Nanobody substitutions at the surface of a Sel1 repeat family protein

A phenylalanine in a loop near the C terminus is the only aromatic residue in the binding site of this target, a Sel1 repeat family protein from an Oceanospirillaceae bacterium. The rest of the site is largely helical and mixes leucines with polar and charged side chains. The binder is a 122-residue nanobody, numbered sequentially along its chain. All structures and binding outcomes here are computer predictions, not measurements.

Target: MHSLHPWQSQVLLSYSLEDEVDMSQSGGHEFKLACQYEYQQSYLRAQFWYQTSARKGHHQGQNNLAVIYALGRVEQASPVDALNWLLKSAEQGDPLAKRNLTCLRIDSQTLSNQRFVI

Starting nanobody: EVQLQASGGGFVQPGGSLRLSCAASGSTLSSSAIGWFRQAPGKEREFVSAIINIGVEISYYADSVKGRFTISRDNSKNTVYLQMNSLRAEDTATYYCAPLADFLSGNRYVYWGQGTQVTVSS

Each design adds substitutions to the incumbent, the best binder so far, and is compared with it. The starting nanobody is the first incumbent.

Carrying A33Y/V56S/F103W/L104H, the binder is predicted to bind far worse than the incumbent. Originally, its Ala33 rests against target Leu87, Phe103 against target Gln114 and Phe116, and Leu104 against target Val80, Leu83 and Asn84. The variant cannot be placed reliably, although polar histidine is a plausible mismatch for that last, mostly nonpolar patch.

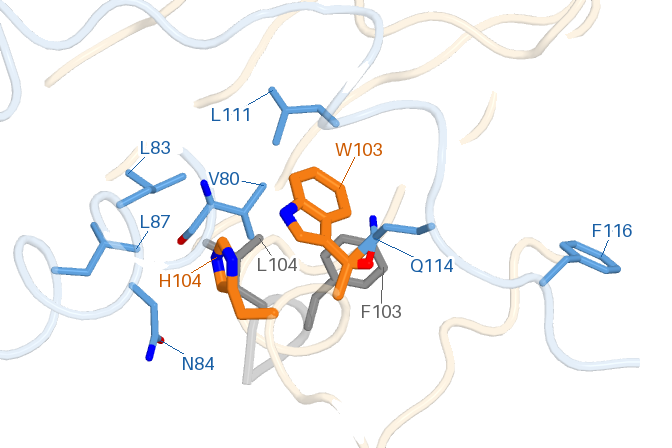
L104H and F103W near target Val80, Leu83 and Phe116, with old side chains gray, new ones orange and target residues blue. In every panel, a dashed line is a polar contact in that particular model; the text counts only contacts that most of the models share.

Grafting L100V/F103M/L104I/S105G onto the incumbent greatly loosens its predicted grip. No dependable pose emerges. The three hydrophobic CDR3 positions stay hydrophobic, which suggests that shape also matters, though glycine may additionally make the loop too flexible.

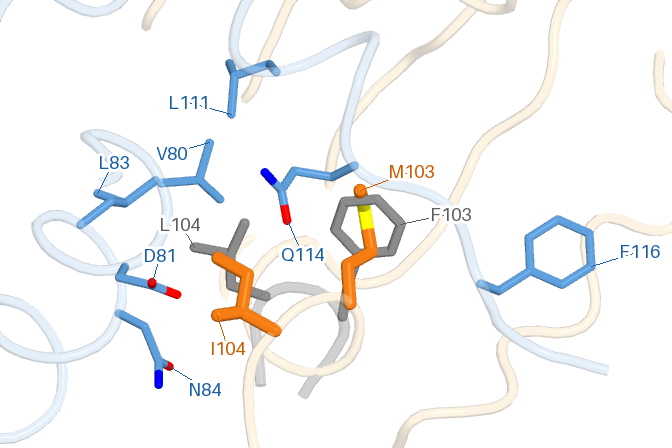
L104I and F103M near target Val80, Leu83 and Phe116.

For the S31Y/L100E variant, predicted affinity falls sharply. Binder Ser31 has no steady contact to lose, while Leu100 grazes target Leu83 and Leu87. The new pose is uncertain, but a carboxylate beside those leucines would be costly to bury.

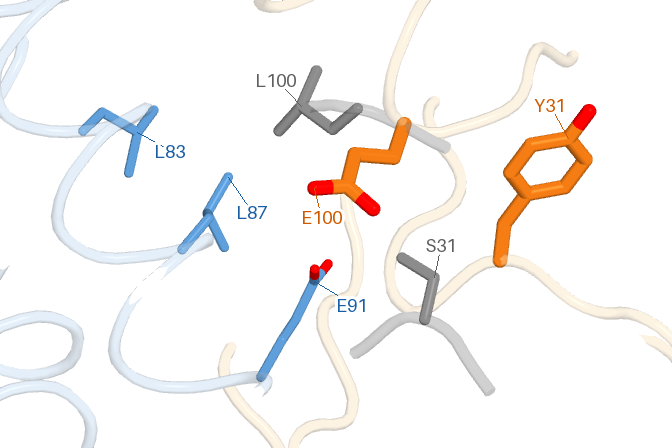
L100E and S31Y with target Leu83, Leu87 and Glu91.

Following L100Y/L104P, the modeled complex is far less stable and has no well-defined arrangement. Proline removes the leucine that covers target Val80 and Leu83 and constrains the CDR3 backbone, while tyrosine adds bulk near target Leu87. Either could be responsible.

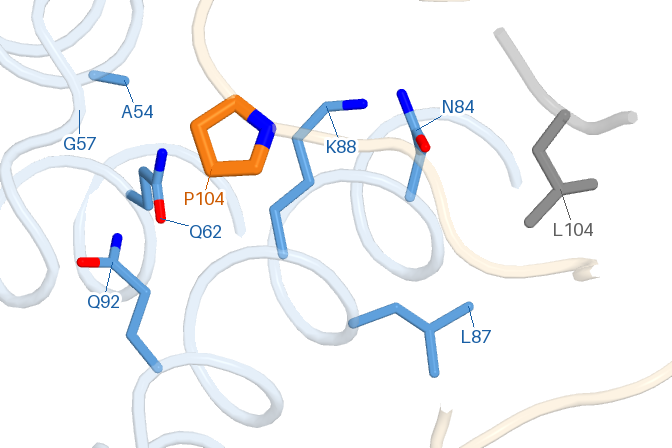
L104P laid onto the earlier pose, with target Asn84, Leu87 and Lys88.

Modeling suggests that, upon L104V/S105R, the binder loses affinity. Its placement is again unresolved. Valine may be too short to replace binder Leu104, and arginine puts a large cation at a position that previously made no steady contact.

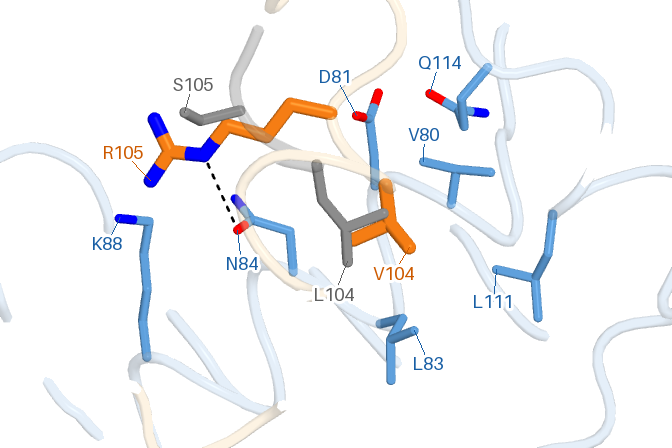
L104V and S105R near target Val80, Leu83, Asn84 and Lys88.

Following S31N/F103W, the complex shows improved predicted binding. Binder Trp103 keeps the contacts with target Gln114 and Phe116 and adds a hydrogen bond to the backbone of target Leu111, which phenylalanine, lacking a ring NH, cannot make. Binder Asn31 only brushes target Glu91, and new hydrogen bonds form elsewhere to target Ser108 and Gln114. The pair is carried forward in the new incumbent.

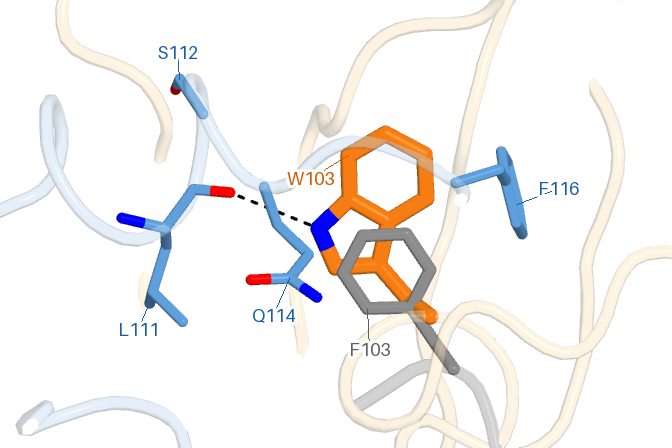
F103W among target Leu111, Ser112, Gln114 and Phe116.

Carrying S32A/I54V/I58V/L104K, the binder is expected to bind worse than the incumbent. Binder Ala32 cannot keep the serine's hydrogen bond to target Glu91, and Lys104 abandons the patch around target Val80. Both valines still touch the target, but the pose shifts and binder Trp103 loses its hydrogen bond.

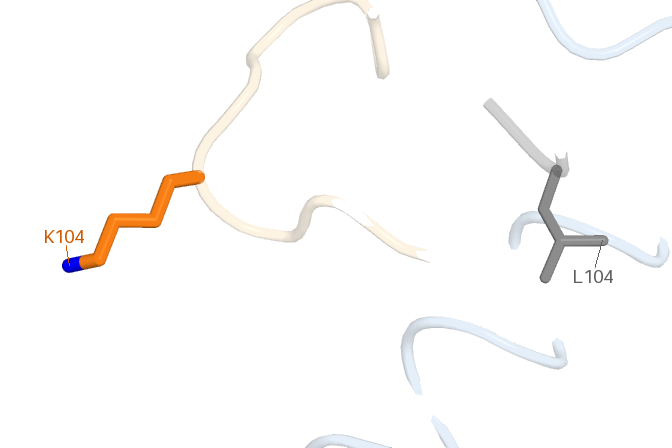
L104K with the old binder laid onto the new pose, where no target residue is close enough to be drawn.

Grafting V56I/A101S onto the incumbent leaves its predicted grip about unchanged. The longer binder Ile56 meets target Thr102 more fully, Ser101 stays at the fringe of target Asn84, and binder Ser105 gains a hydrogen bond to that asparagine. These additions bring no clear benefit, and the incumbent stands.

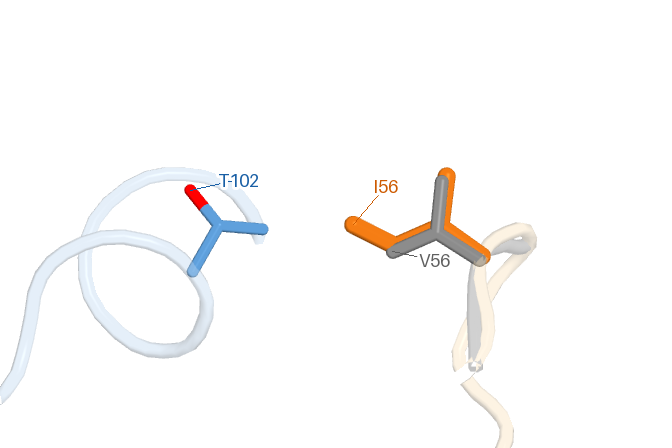
V56I beside target Thr102.

For the S32G/I58L/W103F/S105K variant, computed affinity stays roughly level. Binder Gly32 gives up target Glu91, Leu58 keeps target Leu101 and Thr102, and Lys105 finds no partner. In a shifted pose, binder Phe103 moves to target Val80. New nonpolar contacts from binder Phe47 and Ile52 may offset the lost hydrogen bonds, and the incumbent is retained.

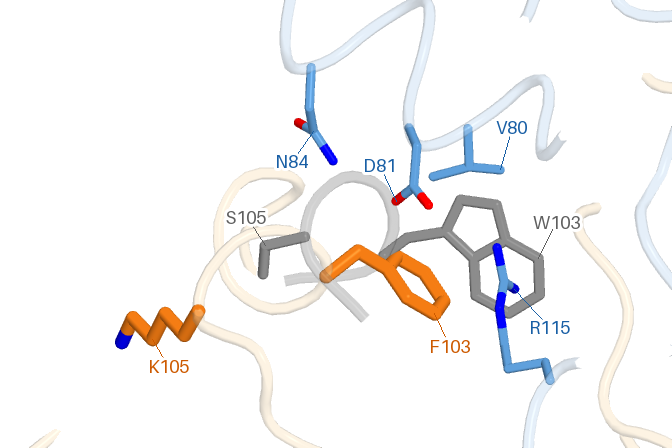
W103F and S105K with the old binder laid onto the new pose, showing target Val80, Asp81, Asn84 and Arg115.

Following I54V/A101S/G106R/V110G, the complex is predicted to be more stable. Binder Val54 adds target Ala90 to its contacts with Lys98 and Leu101. Binder Arg106 reaches much farther than glycine, lying along target Gln114 and Arg115 and hydrogen bonding to Gln114, while its backbone pairs with target Val117. Binder Ser101 makes only light contact and Gly110 nothing steady. No single substitution can be credited, and all four pass into the new incumbent.

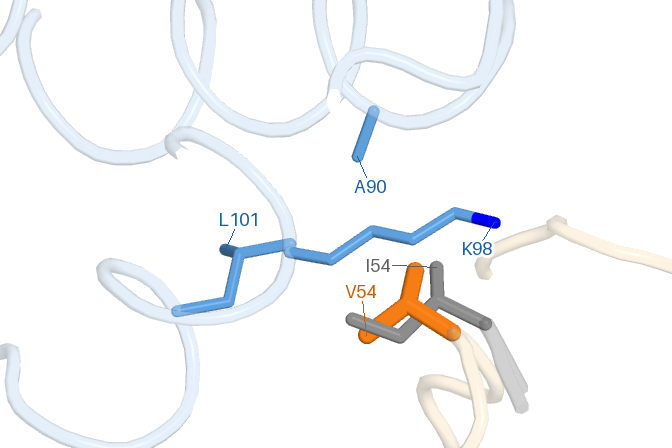
I54V with target Ala90, Lys98 and Leu101.

Modeling suggests that, upon I52R/L100N/S101Y/S105T, the binder loses much of its affinity. No trustworthy pose remains. In the incumbent, Ile52 and Leu100 both lean on target Leu87, so charged and polar replacements probably deprive it of nonpolar cover.

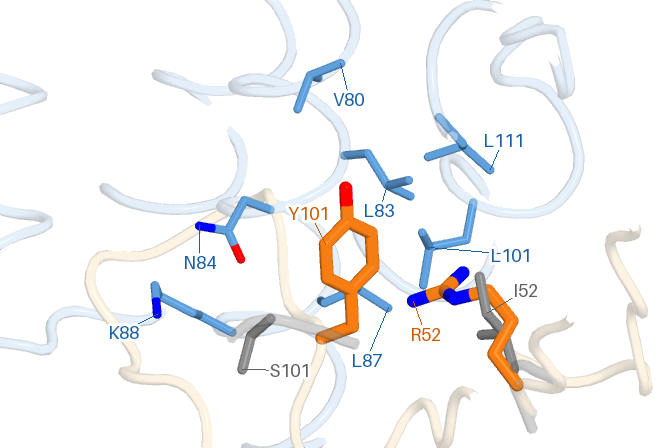
I52R and S101Y laid onto the earlier pose, near target Leu83, Leu87 and Lys88.

Following L100Y/N107V, the complex shows severely impaired predicted binding, with its geometry left uncertain. Binder Asn107 only skims target Val117, whereas Leu100 sits against target Leu87. Every replacement of Leu100 so far accompanies a large loss, suggesting a close fit, although none is tested alone.

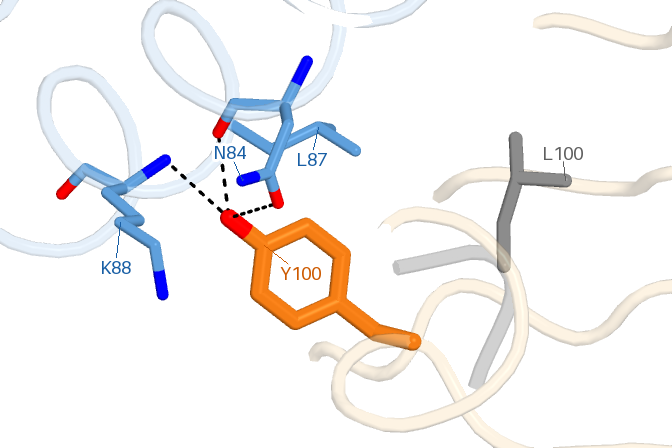
L100Y near target Asn84, Leu87 and Lys88.

Carrying S32Y/R106G, the binder is predicted to bind much like the incumbent. The ring of binder Tyr32 firms up a faint contact with target Glu91, and Asn31 gains hydrogen bonds to target Lys98 and the Glu91 backbone. Binder Gly106 surrenders the arginine's contacts, and some CDR2 packing is lost. Gains and losses appear to cancel, so the incumbent stays.

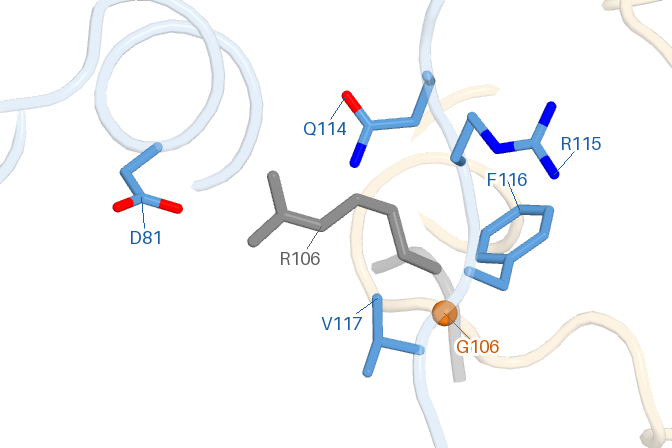
R106G near target Gln114, Arg115, Phe116 and Val117.

Grafting I52F/I58D/L100F/W103S onto the incumbent drastically weakens its modeled grip. The variant has no reliable docking position. Aspartate brings charge to a contact with target Leu101 and Thr102, serine removes the ring beside target Phe116, and the phenylalanines may crowd target Leu87.

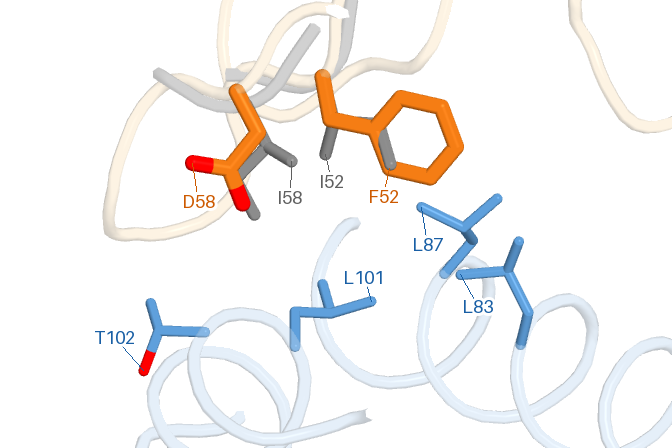
I52F and I58D laid onto the earlier pose, with target Leu83, Leu87, Leu101 and Thr102.

For the S32Y/V56I/D102S/R106G variant, predicted affinity rises. Binder Tyr32 again lies against target Glu91, Asn31 bonds to target Lys98, and Gly106 forfeits the arginine's contacts. Since S32Y/R106G alone is neutral, the gain appears to require V56I, D102S or both. The contacts do not show why: binder Ile56 meets target Thr102 as valine did, and Ser102 has no steady partner. This design becomes the incumbent.

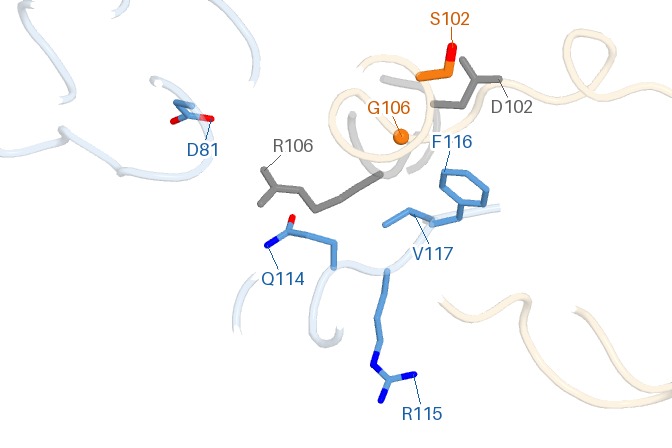
R106G and D102S near target Asp81, Gln114, Arg115 and Phe116.

Following I56M/G106I/N107S/Y109R, the computed complex is much less stable. Binder Met56 preserves the contact with target Thr102, but Ile106 and Ser107 find no partners, and Arg109 loses the tyrosine's packing against target Ile118. Binder Ser105 also loses its hydrogen bonds to target Asn84 and Lys88, suggesting a disturbed CDR3.

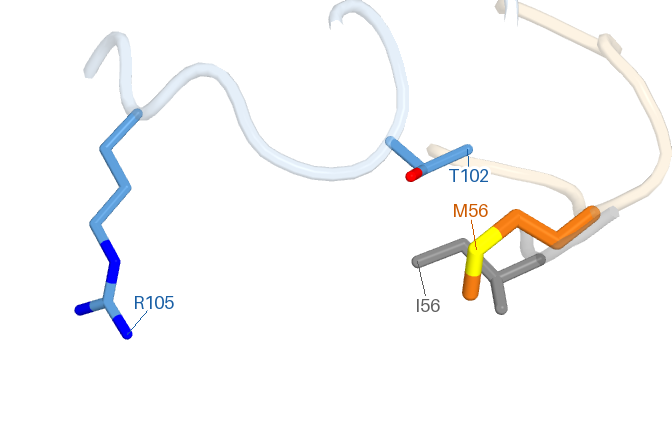
I56M beside target Thr102 and Arg105.

Modeling suggests that, upon N31S/W103F, the binder suffers a large loss of affinity. Binder Ser31 bonds to target Glu91 in place of the asparagine's bond to Lys98. Binder Phe103 still reaches target Phe116 but cannot bond to the Leu111 backbone, and new contacts from binder Tyr32 evidently do not compensate. This reversal supports the value of Asn31 and Trp103 as a pair without separating them.

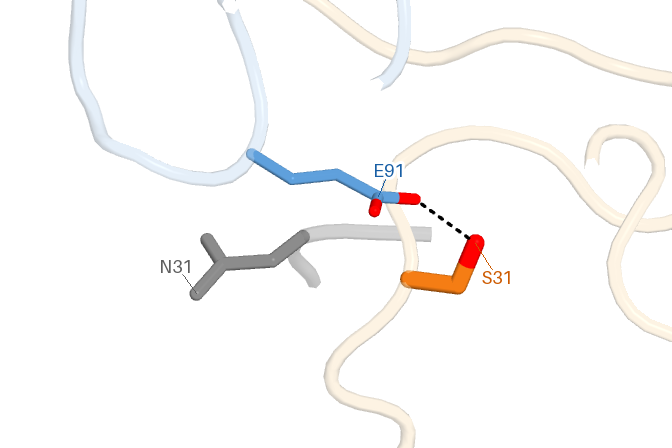
N31S with the old binder laid onto the new pose, beside target Glu91.

Following N31H/S101Q/L104V/Y109Q, the complex shows strongly impaired predicted binding. Binder His31 loses the bond to target Lys98, and Gln101 trades target Leu87 and Glu91 for Asn84 and Lys88. Binder Val104 keeps the patch around target Val80 but no longer reaches Gln114, and Gln109 leaves target Ile118. The pose shifts, and several framework contacts disappear.

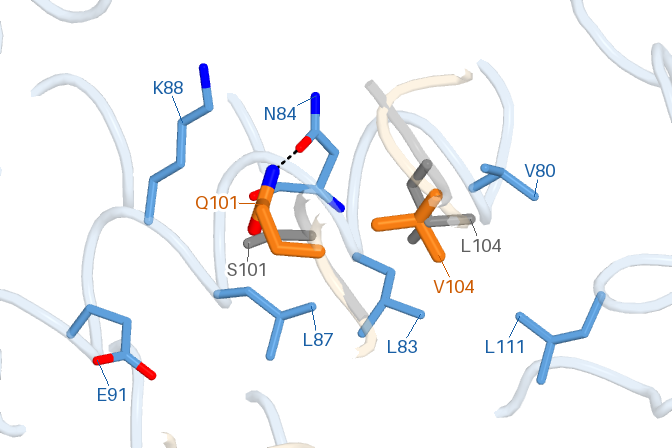
L104V and S101Q among target Val80, Leu83, Asn84 and Lys88.

Carrying N31Y/V54M/S101R/N107F, the binder is expected to bind far worse than the incumbent. Binder Tyr31 lacks the bond to target Lys98, Met54 loses target Thr102, and Phe107 makes no steady contact. Binder Arg101 forms a salt bridge with target Glu91 but sits close to the like charge of Lys88, which loses its bond to binder Ser105. Repulsion may therefore offset the new ion pair.

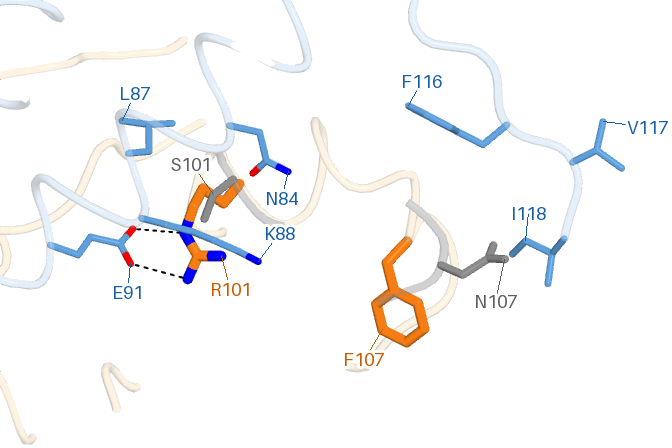
S101R and N107F with target Lys88, Glu91, Phe116 and Ile118.

The best design overall carries S31N/S32Y/I54V/V56I/A101S/D102S/F103W/V110G. It has a confidently modeled interface and is predicted to bind far better than the starting nanobody.

Final nanobody: EVQLQASGGGFVQPGGSLRLSCAASGSTLSNYAIGWFRQAPGKEREFVSAIINVGIEISYYADSVKGRFTISRDNSKNTVYLQMNSLRAEDTATYYCAPLSSWLSGNRYGYWGQGTQVTVSS

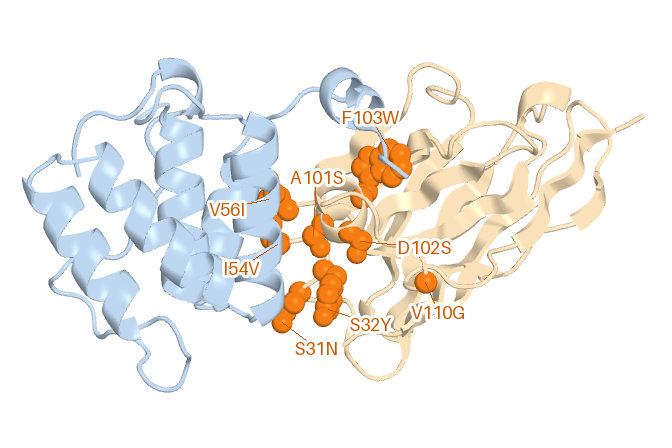
The final complex, with the target pale blue, the binder pale orange and side chains that differ from the start as orange spheres.

The predictions favor a binder that covers the target's nonpolar patches and hydrogen bonds around their edges. In CDR3, that means Leu100 against target Leu87, Leu104 over target Val80 and Leu83, Tyr109 against target Ile118, and Trp103 reaching both target Phe116 and the Leu111 backbone. Small hydroxyl side chains at binder positions 101 and 105 suit target Glu91, Asn84 and Lys88. In CDR1, Asn31 bonds to target Lys98 and Tyr32 lies against target Glu91, while CDR2 offers branched aliphatic residues, Val54 and Ile56, to the surface around target Leu101 and Thr102. Framework Phe47 and Tyr60 cover target Leu111, and framework Glu44 pairs with target Arg115.

The predictions disfavor replacing binder Leu100 or Leu104, even with other hydrophobic residues, placing charge against the target's leucines, and putting bulky or cationic side chains at binder position 101, beside target Lys88. Because every design changes several residues at once, these preferences are inferences from combinations.